# Designing a minibinder against acetolactate synthase

The target is acetolactate synthase from a Deltaproteobacteria bacterium.

Target sequence: MEAIYENPEKPRPHLVSILVENRPGVLARVAALFSARGYNIEGLTAAHAEGPQRSRITCITMGDSQTMERIVKQLRNLVDVIGVSHGPLESSRILGREMLLVRLAGQGQMRELLEVARKFKARVISRSPGWILIEATGPGPRLASFLKALEPYGVEEVARSGPVVMPGHRRKATPNPKLARQAKAFREQASQRGLSKKQSERSE

Starting minibinder: SKIEIEEEFFTKVVDTHAEAQAAGFDALINFSDKYRLSEITDPRESYAPSFLLTKNEDTGKWRVTAQLTITRIVN

Computed backbone of the complex, before any changes:
């Protein structure tokens, strides 16, 4: 196959981040666009961003720079799409991690709470009487276990970013393809949720 | 207070990437409709629907795995 006028740039994974008004039908319109145009994605996550009435849809799509420009233009024209950002994404072995912020009252059990946080390698971000903010990162199942362990200490608010999902290094045949697929349970980063508590800091 | 975690999964093996991608979107649309996700405004509820497409290098077939996780603070 000669590549004289063919796509001069090899398709690469790109991160696409779509900020939307979170109304019925917006996901269906995004899906229809990708399907009708034959744009390929590796995975997709959605999570609240910039308040409860907005969401960020994050996906990895395969394309060259020309394809990405078309995708972005078309996405921006959809109703309820507020903005679209994108960039090429180098392959990585990081397959899926999520950030969690949890606010707790503490319930007078600070020593025990801190021990749980230590076991899960979580970080205390801020604290005052009756108000403790903890950050943790990791795979979703581990964060779920952490949340369960925190129950006795007065969990009052939880914000999860959704996982950052990256395509693995170039995929190769393996002796057990089920293991390769199991290792690739991933979502794209929803970094916007990490800043969602600006309102409570401002009001206090 | 208590933490409730609700999870729903959808998985399917199909012949082509296009079929897997369509199934992934369909799963997320169904999650959104079933749980009325666009109407969740309570900060005590957090959700993160997602799907991932993987290829079986030996068979050439594609798997879609879709997941919804809803975390709720109750009491």
């Amino acid at each position: 196959m000669e590549a004289i006028y063919e796509n001069p740039e090899k398709p690469r994974p790109h991160l696409v981040s779509i900020l939307v008004e979170n109304r019925p039908g917006v996901l269906a319109r995004v899906a229809a666009l990708f399907s009708a145009r034959g744009y390929n994605i590796e995975g997709l996550t959605a999570a609240h961003a910039e308040g409860p009435q907005r969401s960020r849809i994050t996906c990895i799509t395969m394309g060259d720079s020309q394809t990405m420009e078309r995708i972005v233009k078309q996405l921006r024209n959809l109703v309820d799409v507020i903005g679209v950002s994108h960039g090429p994404l180098e392959s990585s072995r990081i397959l899926g991690r999520e950030m969690l912020l949890v606010r707790l009252a503490g319930q007078g059990q600070m020593r025990e709470l801190l021990e749980v946080a230590r076991k899960f390698k979580a970080r205390v971000i801020s604290r005052s009487p009756g108000w403790i903010l903890i950050e943790a990162t990791g795979p979703g199942p581990r964060l779920a276990s952490f949340l369960k362990a925190l129950e006795p200490y007065g969990v009052e608010e939880v914000a999860r970013s959704g996982p950052v999902v990256m395509p693995g290094h170039r995929r190769k045949a393996t002796p057990n393809p089920k293991l390769a697929r199991q290792a690739k349970a991933f979502r794209e980063q929803a970094s916007q949720r990490g800043l969602s508590k600006k309102q409570s800091e401002r009001s206090e | 207070s208590k933490i409730e975690i609700e999870e729903e999964f959808f998985t399917k093996v199909v012949d082509t990437h296009a079929e897997a991608q369509a199934a992934g979107f369909d799963a997320l649309i169904n999650f959104s409709d079933k749980y009325r996700l666009s109407e969740i405004t309570d900060p005590r509820e957090s959700y993160a629907p997602s799907f991932l497409l993987t290829k079986n290098e030996d068979t050439g077939k594609w798997r879609v795995t879709a997941q919804l996780t809803i975390t709720r603070i109750v009491n």

All structures here are models, and the effects on binding are computed estimates that no experiment has tested.

## The helix contact and the paired strands

The variant Phe25Lys/Ala48Gly is a poorer predicted binder than the starting design, our initial template. Phe25, on the binder's first helix, rests against target Leu27, Ala31, Phe34, Ile41 and Leu44, while Ala48 on its second strand only grazes target Ala46. The variant cannot be placed reliably on the target. Charged lysine probably suits this hydrophobic patch badly, although glycine may also loosen the strand.

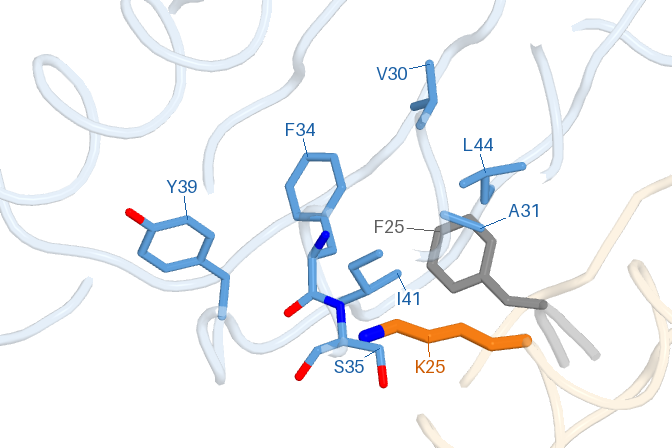
Phe25Lys near target Ala31, Phe34, Ile41 and Leu44, with the old side chain gray, the new one orange and target residues blue. Only one of the repeated predictions is pictured each time, with dashes for its possible hydrogen bonds; the text counts only contacts that most of the models share.

With Thr11Val/Pro49Gln, the modelled interface improves greatly, and this variant becomes the template. Position 11, on the first strand, makes no lasting target contact in either form. Gln49 keeps proline's packing and backbone hydrogen bond with target Ala46. The binder resettles: its Tyr47 gains contact with target Ala47 and a backbone bond to target His48, and its Leu37 backbone bonds to target Asn22, while its His17 loses a bond to target Asn40. Removing proline's constraint plausibly lets the strands pair further, but neither substitution is tested alone.

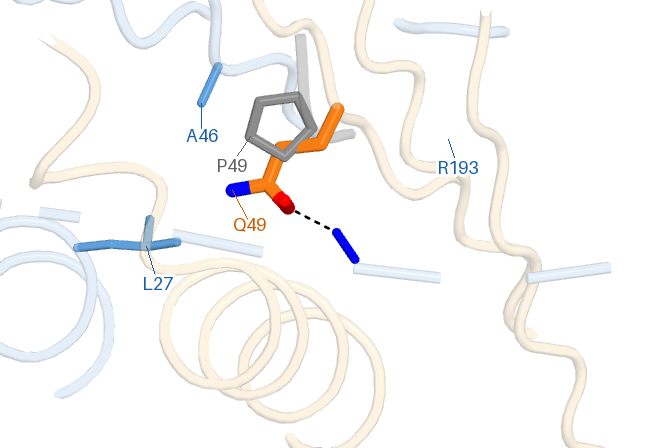
Pro49Gln near target Leu27 and Ala46, with the old binder laid onto the new pose.

Tyr47Leu/Ile70Leu is expected to reduce affinity. Leu47 retains backbone bonding and packing with target His48, but loses tyrosine's contact with target Ala47 and its hydrogen bond to target Ser55. Position 70, on the third strand, stays out of the interface, so the missing ring and hydroxyl are the likelier cause.

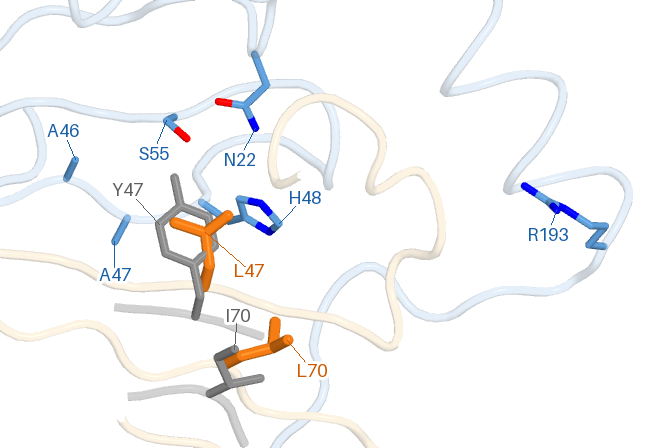
Tyr47Leu/Ile70Leu with target Ala46, Ala47, His48 and Ser55.

Val11Ser/Thr65Arg leaves predicted binding essentially unchanged. Neither position, on the first and third strands respectively, holds onto the target before or after. This tolerance suggests that Gln49 mattered more than Val11 in the earlier gain.

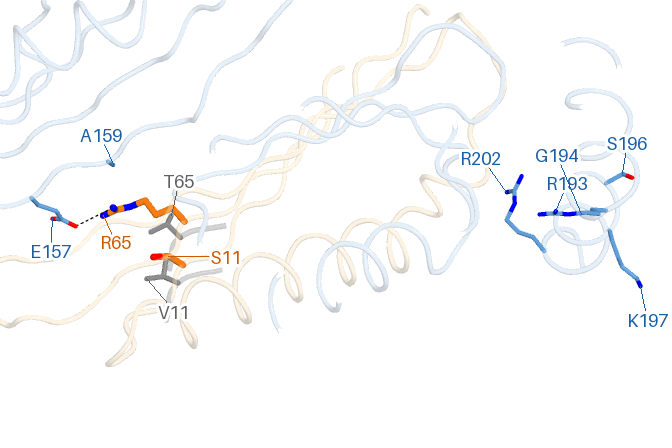
Val11Ser/Thr65Arg with target Glu157, Ala159 and Arg193.

## The loop and the edges of the interface

The modelled interface deteriorates sharply with Ser38Lys/Leu53Gln. In the binder's loop, Ser38 lies against target Arg23 and Pro24; lysine instead meets Asn22 and Pro24, and neighboring binder Leu37 loses its bond to Asn22. On the second strand, Gln53 gives up leucine's backbone bond to target Glu42. Anchors at both ends of the interface are disturbed, and either loss could be responsible.

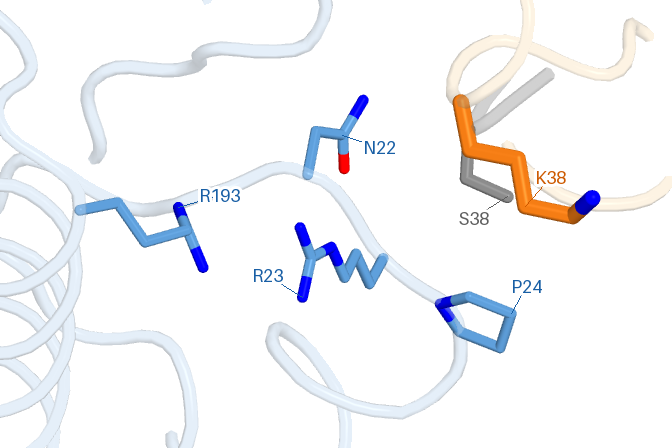
Ser38Lys with target Asn22, Arg23 and Pro24.

Leu53Arg/Arg63Pro is about as good a predicted binder as the template. Arg53 preserves the backbone pairing with target Glu42, lies against that residue and adds a bond to the target Ile41 backbone. Pro63, on the third strand, forfeits a salt bridge to target Glu157, and binder His17 loses its bond to Ile41. Gains and losses may cancel.

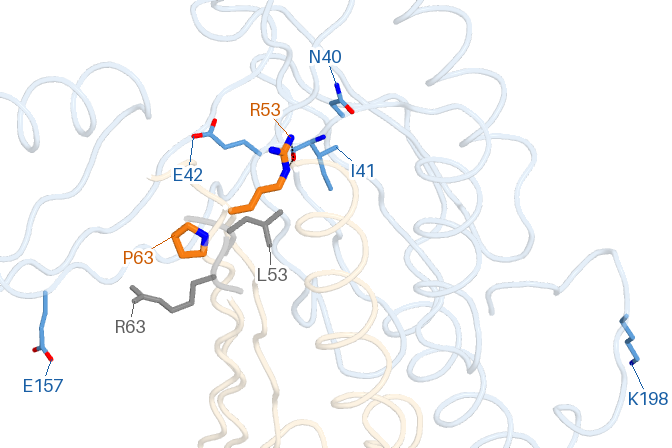
Leu53Arg/Arg63Pro with target Ile41, Glu42 and Glu157.

Gln21Val/Arg63Lys is a poorer predicted binder. From the first helix, Gln21 hydrogen-bonds to the backbone of target Tyr39 and Ile41; valine has no polar side-chain group and keeps only the packing against Ile41. Lys63 fails to maintain the salt bridge to target Glu157. Since the previous variant tolerated losing that bridge, the missing amide is the stronger suspect.

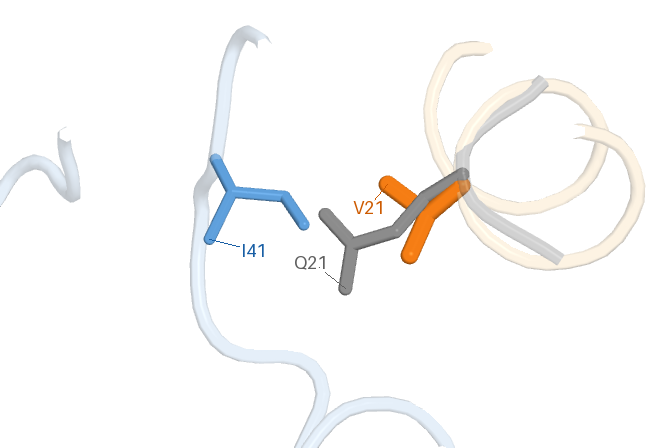
Gln21Val beside target Ile41, with the old binder laid onto the new pose.

## Around target Tyr39, Ile41 and Leu44

Leu28Ile/Phe51Leu makes little difference to the modelled interface. Ile28, on the first helix, adds target Leu44 to its contact with Leu27. Leu51, on the second strand, keeps the packing and backbone bond with Leu44 but no longer reaches target Ile41, and binder Phe25 withdraws from Leu27 and Leu44. This patch appears to accept some rearrangement among hydrophobic side chains.

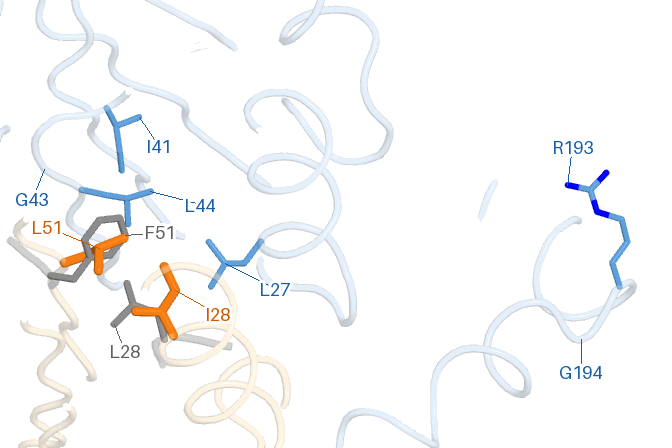
Leu28Ile/Phe51Leu with target Leu27, Ile41 and Leu44.

Expected affinity falls with Gln21Arg/Leu53Val. Arg21 touches target Gly38 and Ile41 and still bonds to the Tyr39 backbone, but the bond to Ile41 is gone. Val53 maintains the pairing with target Glu42. The likely cost is at position 21, where arginine can donate hydrogen bonds but, unlike glutamine's amide, cannot accept them.

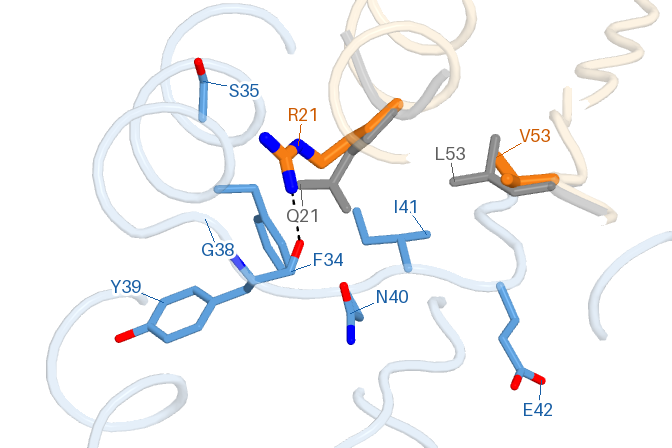
Gln21Arg/Leu53Val with target Gly38, Tyr39, Ile41 and Glu42.

Gln21Glu/Leu68Asn is a much poorer predicted binder. Glu21 holds the bond to target Ile41 and loses the one to Tyr39, as expected of a carboxylate that cannot donate to a backbone carbonyl. Binder His17 regains its bond to target Asn40, evidently without compensating. Position 68, on the third strand, has no stable target contact, but a polar residue there might weaken the binder's fold.

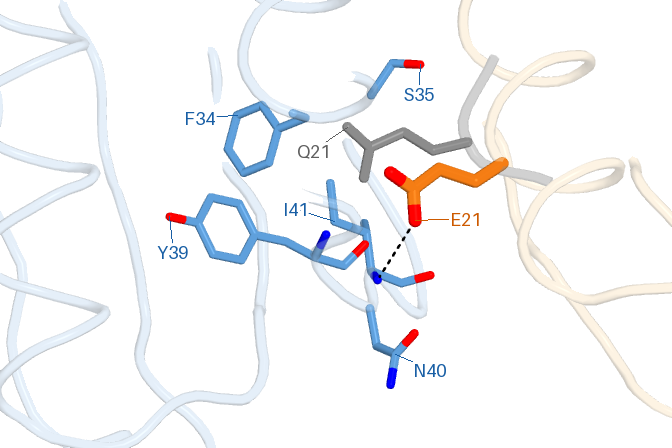
Gln21Glu with target Tyr39, Asn40 and Ile41.

## The binder's sheet and target Thr45 to His48

The modelled interface deteriorates with Phe9Tyr/Ala66Glu. Neither position, on the first and third strands, engages the target before or after. The binder nevertheless moves: its Phe25 leaves target Leu27 and its Gln49 stops packing against target Ala46, while its Leu28 reaches target Leu44. The effect seems indirect, and the contacts do not reveal its origin.

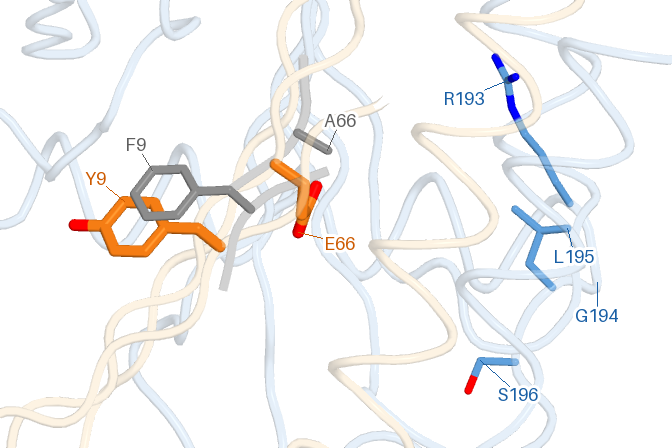
Phe9Tyr/Ala66Glu with target Arg193, Gly194, Leu195 and Ser196.

Gln49Trp/Leu68Trp is expected to reduce affinity greatly. Trp49 keeps glutamine's contacts with target Ala46 and extends to target Leu27, which binder Phe25 no longer touches. Trp68, like leucine, forms no persistent target contact. The bulky rings may crowd the interface or strain the binder's fold; the added contact brings no net benefit.

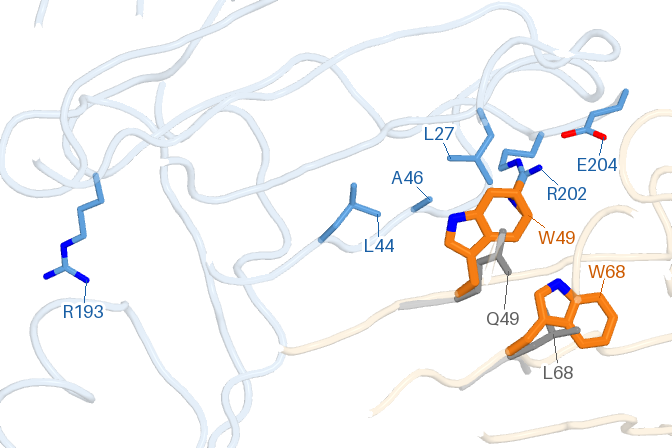
Gln49Trp/Leu68Trp with target Leu27, Leu44 and Ala46.

Predicted binding holds steady with Phe9Gly/Ala48Tyr. Position 9 remains outside the interface. Where Ala48 only brushes target Ala46 and Ala47, tyrosine lies against target Thr45 and Val164. There is apparently room for a ring here, though any benefit could be masked by glycine destabilizing the first strand.

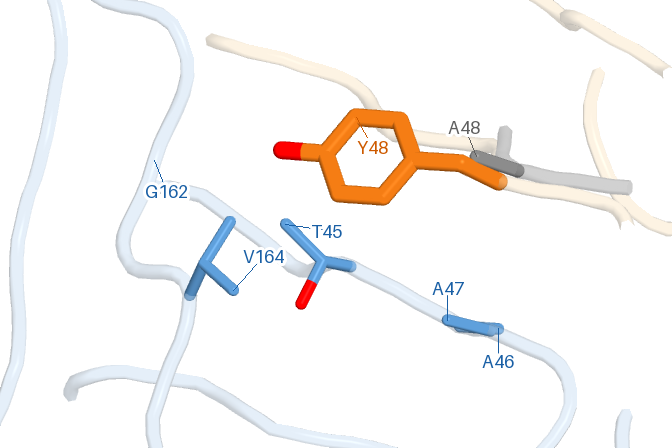
Ala48Tyr with target Thr45, Ala46, Ala47 and Val164.

Glu39Asp/Leu53Ile likewise has no clear effect on expected affinity. Loop position 39 does not engage the target with either acid, and Ile53 keeps the backbone bond to target Glu42. That bond needs no particular side chain, which may explain why both isoleucine and arginine are accommodated.

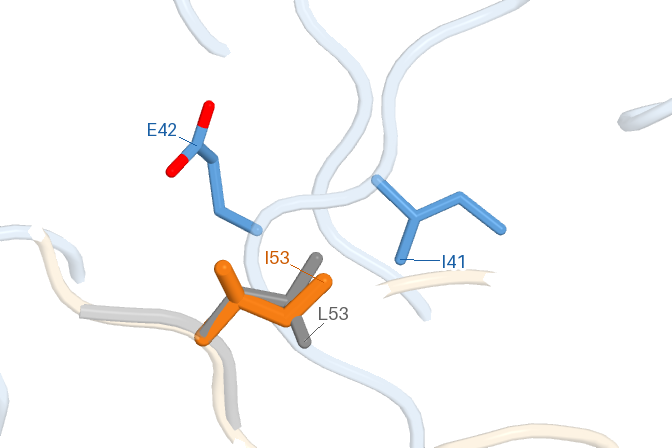
Leu53Ile near target Ile41 and Glu42, with the old binder laid onto the new pose.

Ser50Gly/Leu68Arg yields a poorer predicted binder. Ser50 sits against target Thr45, whereas glycine only skims Leu44 and Thr45 and probably makes the pairing strand more flexible. Arg68 finds no lasting partner on the target. Each replacement of Leu68 so far accompanies a decline, hinting at a structural role, but always alongside a substitution in the interface.

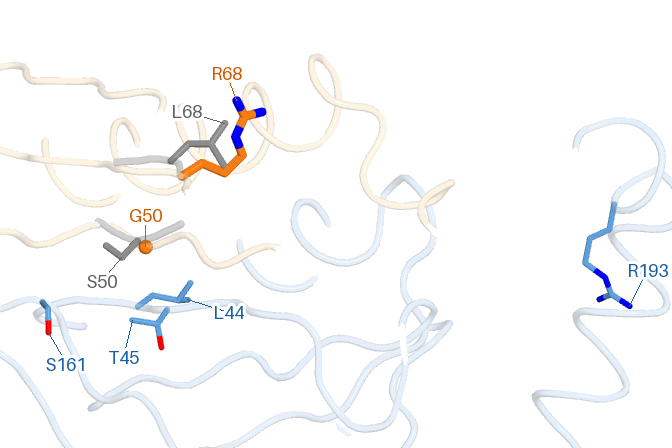
Ser50Gly/Leu68Arg with target Leu44, Thr45 and Ser161.

Ser32Thr/Ser46Lys is expected to enhance affinity and is carried forward as the template. Thr32, on the first helix, remains as marginal to target Leu27 as serine. On the second strand, Lys46 lies against target His48, which Ser46 scarcely reaches, and binder Tyr47 gains contact with target Ala46. Lysine's long aliphatic stem plausibly supplies the useful surface, although a contribution from Thr32 cannot be excluded.

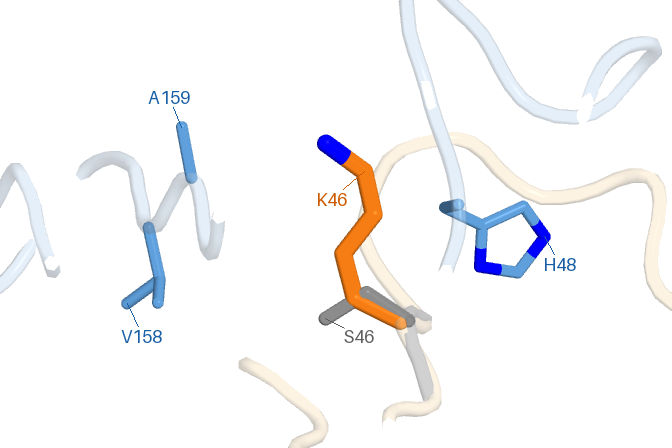
Ser46Lys with target His48, Val158 and Ala159, with the old binder laid onto the new pose.

With Glu7Val/Phe51Asn, the modelled interface deteriorates severely, and no reliable binding arrangement emerges. Glu7, on the first strand, has no regular target partner, whereas Phe51 covers target Ile41 and Leu44 and pairs with the Leu44 backbone. Leucine was tolerated here, so the probable fault is placing a small polar amide against a hydrophobic surface.

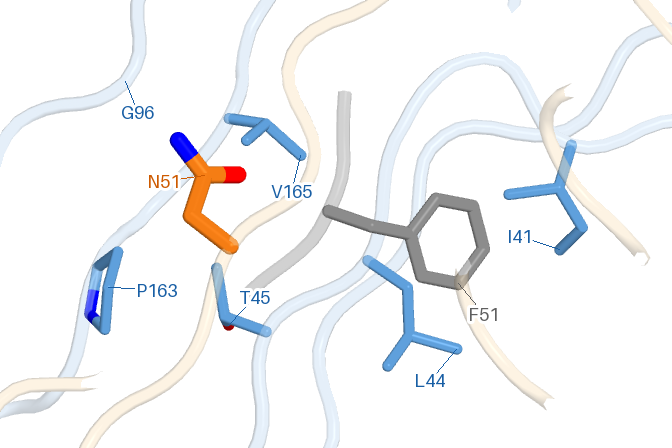
Phe51Asn near target Ile41, Leu44 and Thr45, with the variant laid onto the template's pose.

Lys2Arg/Gln49Glu is neither a better nor a poorer predicted binder, so the template stands. Position 2, on the first strand, stays clear of the interface. Glu49 reproduces glutamine's packing and backbone bond with target Ala46, suggesting that the amide itself is dispensable here.

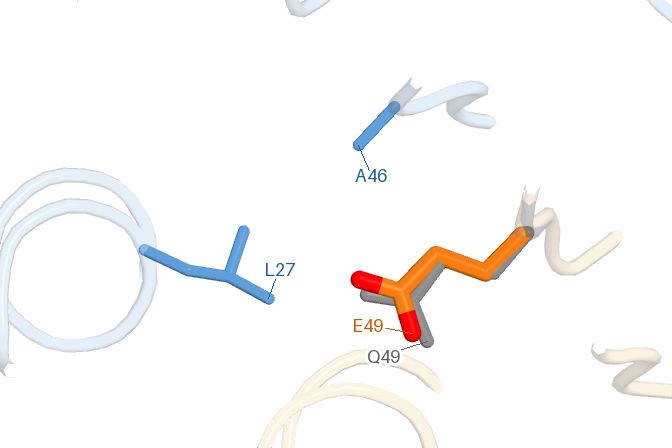
Gln49Glu near target Leu27 and Ala46, with the old binder laid onto the new pose.

## The complete interface

The best design combines Thr11Val/Pro49Gln with Ser32Thr/Ser46Lys. It is a far better predicted binder than the starting design, and its interface is modelled with confidence.

Final sequence: SKIEIEEEFFVKVVDTHAEAQAAGFDALINFTDKYRLSEITDPREKYAQSFLLTKNEDTGKWRVTAQLTITRIVN

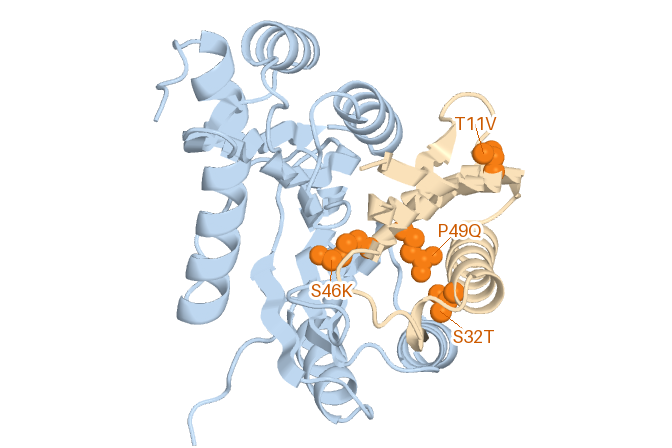
The final complex, with the target pale blue, the binder pale orange and side chains that differ from the start as orange spheres.

Because substitutions come in pairs, preferences at single positions are inferences. The predictions favor a binder strand that pairs through positions 47, 49, 51 and 53 with the backbone of target His48, Ala46, Leu44 and Glu42, respectively. Along it, they favor lysine at 46 against target His48, tyrosine at 47 reaching target Ser55, glutamine or glutamate at 49, and serine at 50 against target Thr45. Position 53 accepts leucine, isoleucine or arginine, with the backbone bond intact.

Beside the strand, the target's hydrophobic patch calls for phenylalanine at binder position 25 and phenylalanine or leucine at 51, with binder Ile29 covering target Leu27 and Ala28. Glutamine is preferred at 21, where its amide bonds to the backbone of both target Tyr39 and Ile41. In the binder's loop, Leu37 and a small Ser38 fit against target Asn22 to Pro24.

The predictions argue against polar or charged residues at 25 and 51, proline or tryptophan at 49, glycine at 50, and the pairing of lysine at 38 with glutamine at 53. Binder Leu68 and Ala66 are also safer left alone, since residues outside the interface may support the shape that meets the target.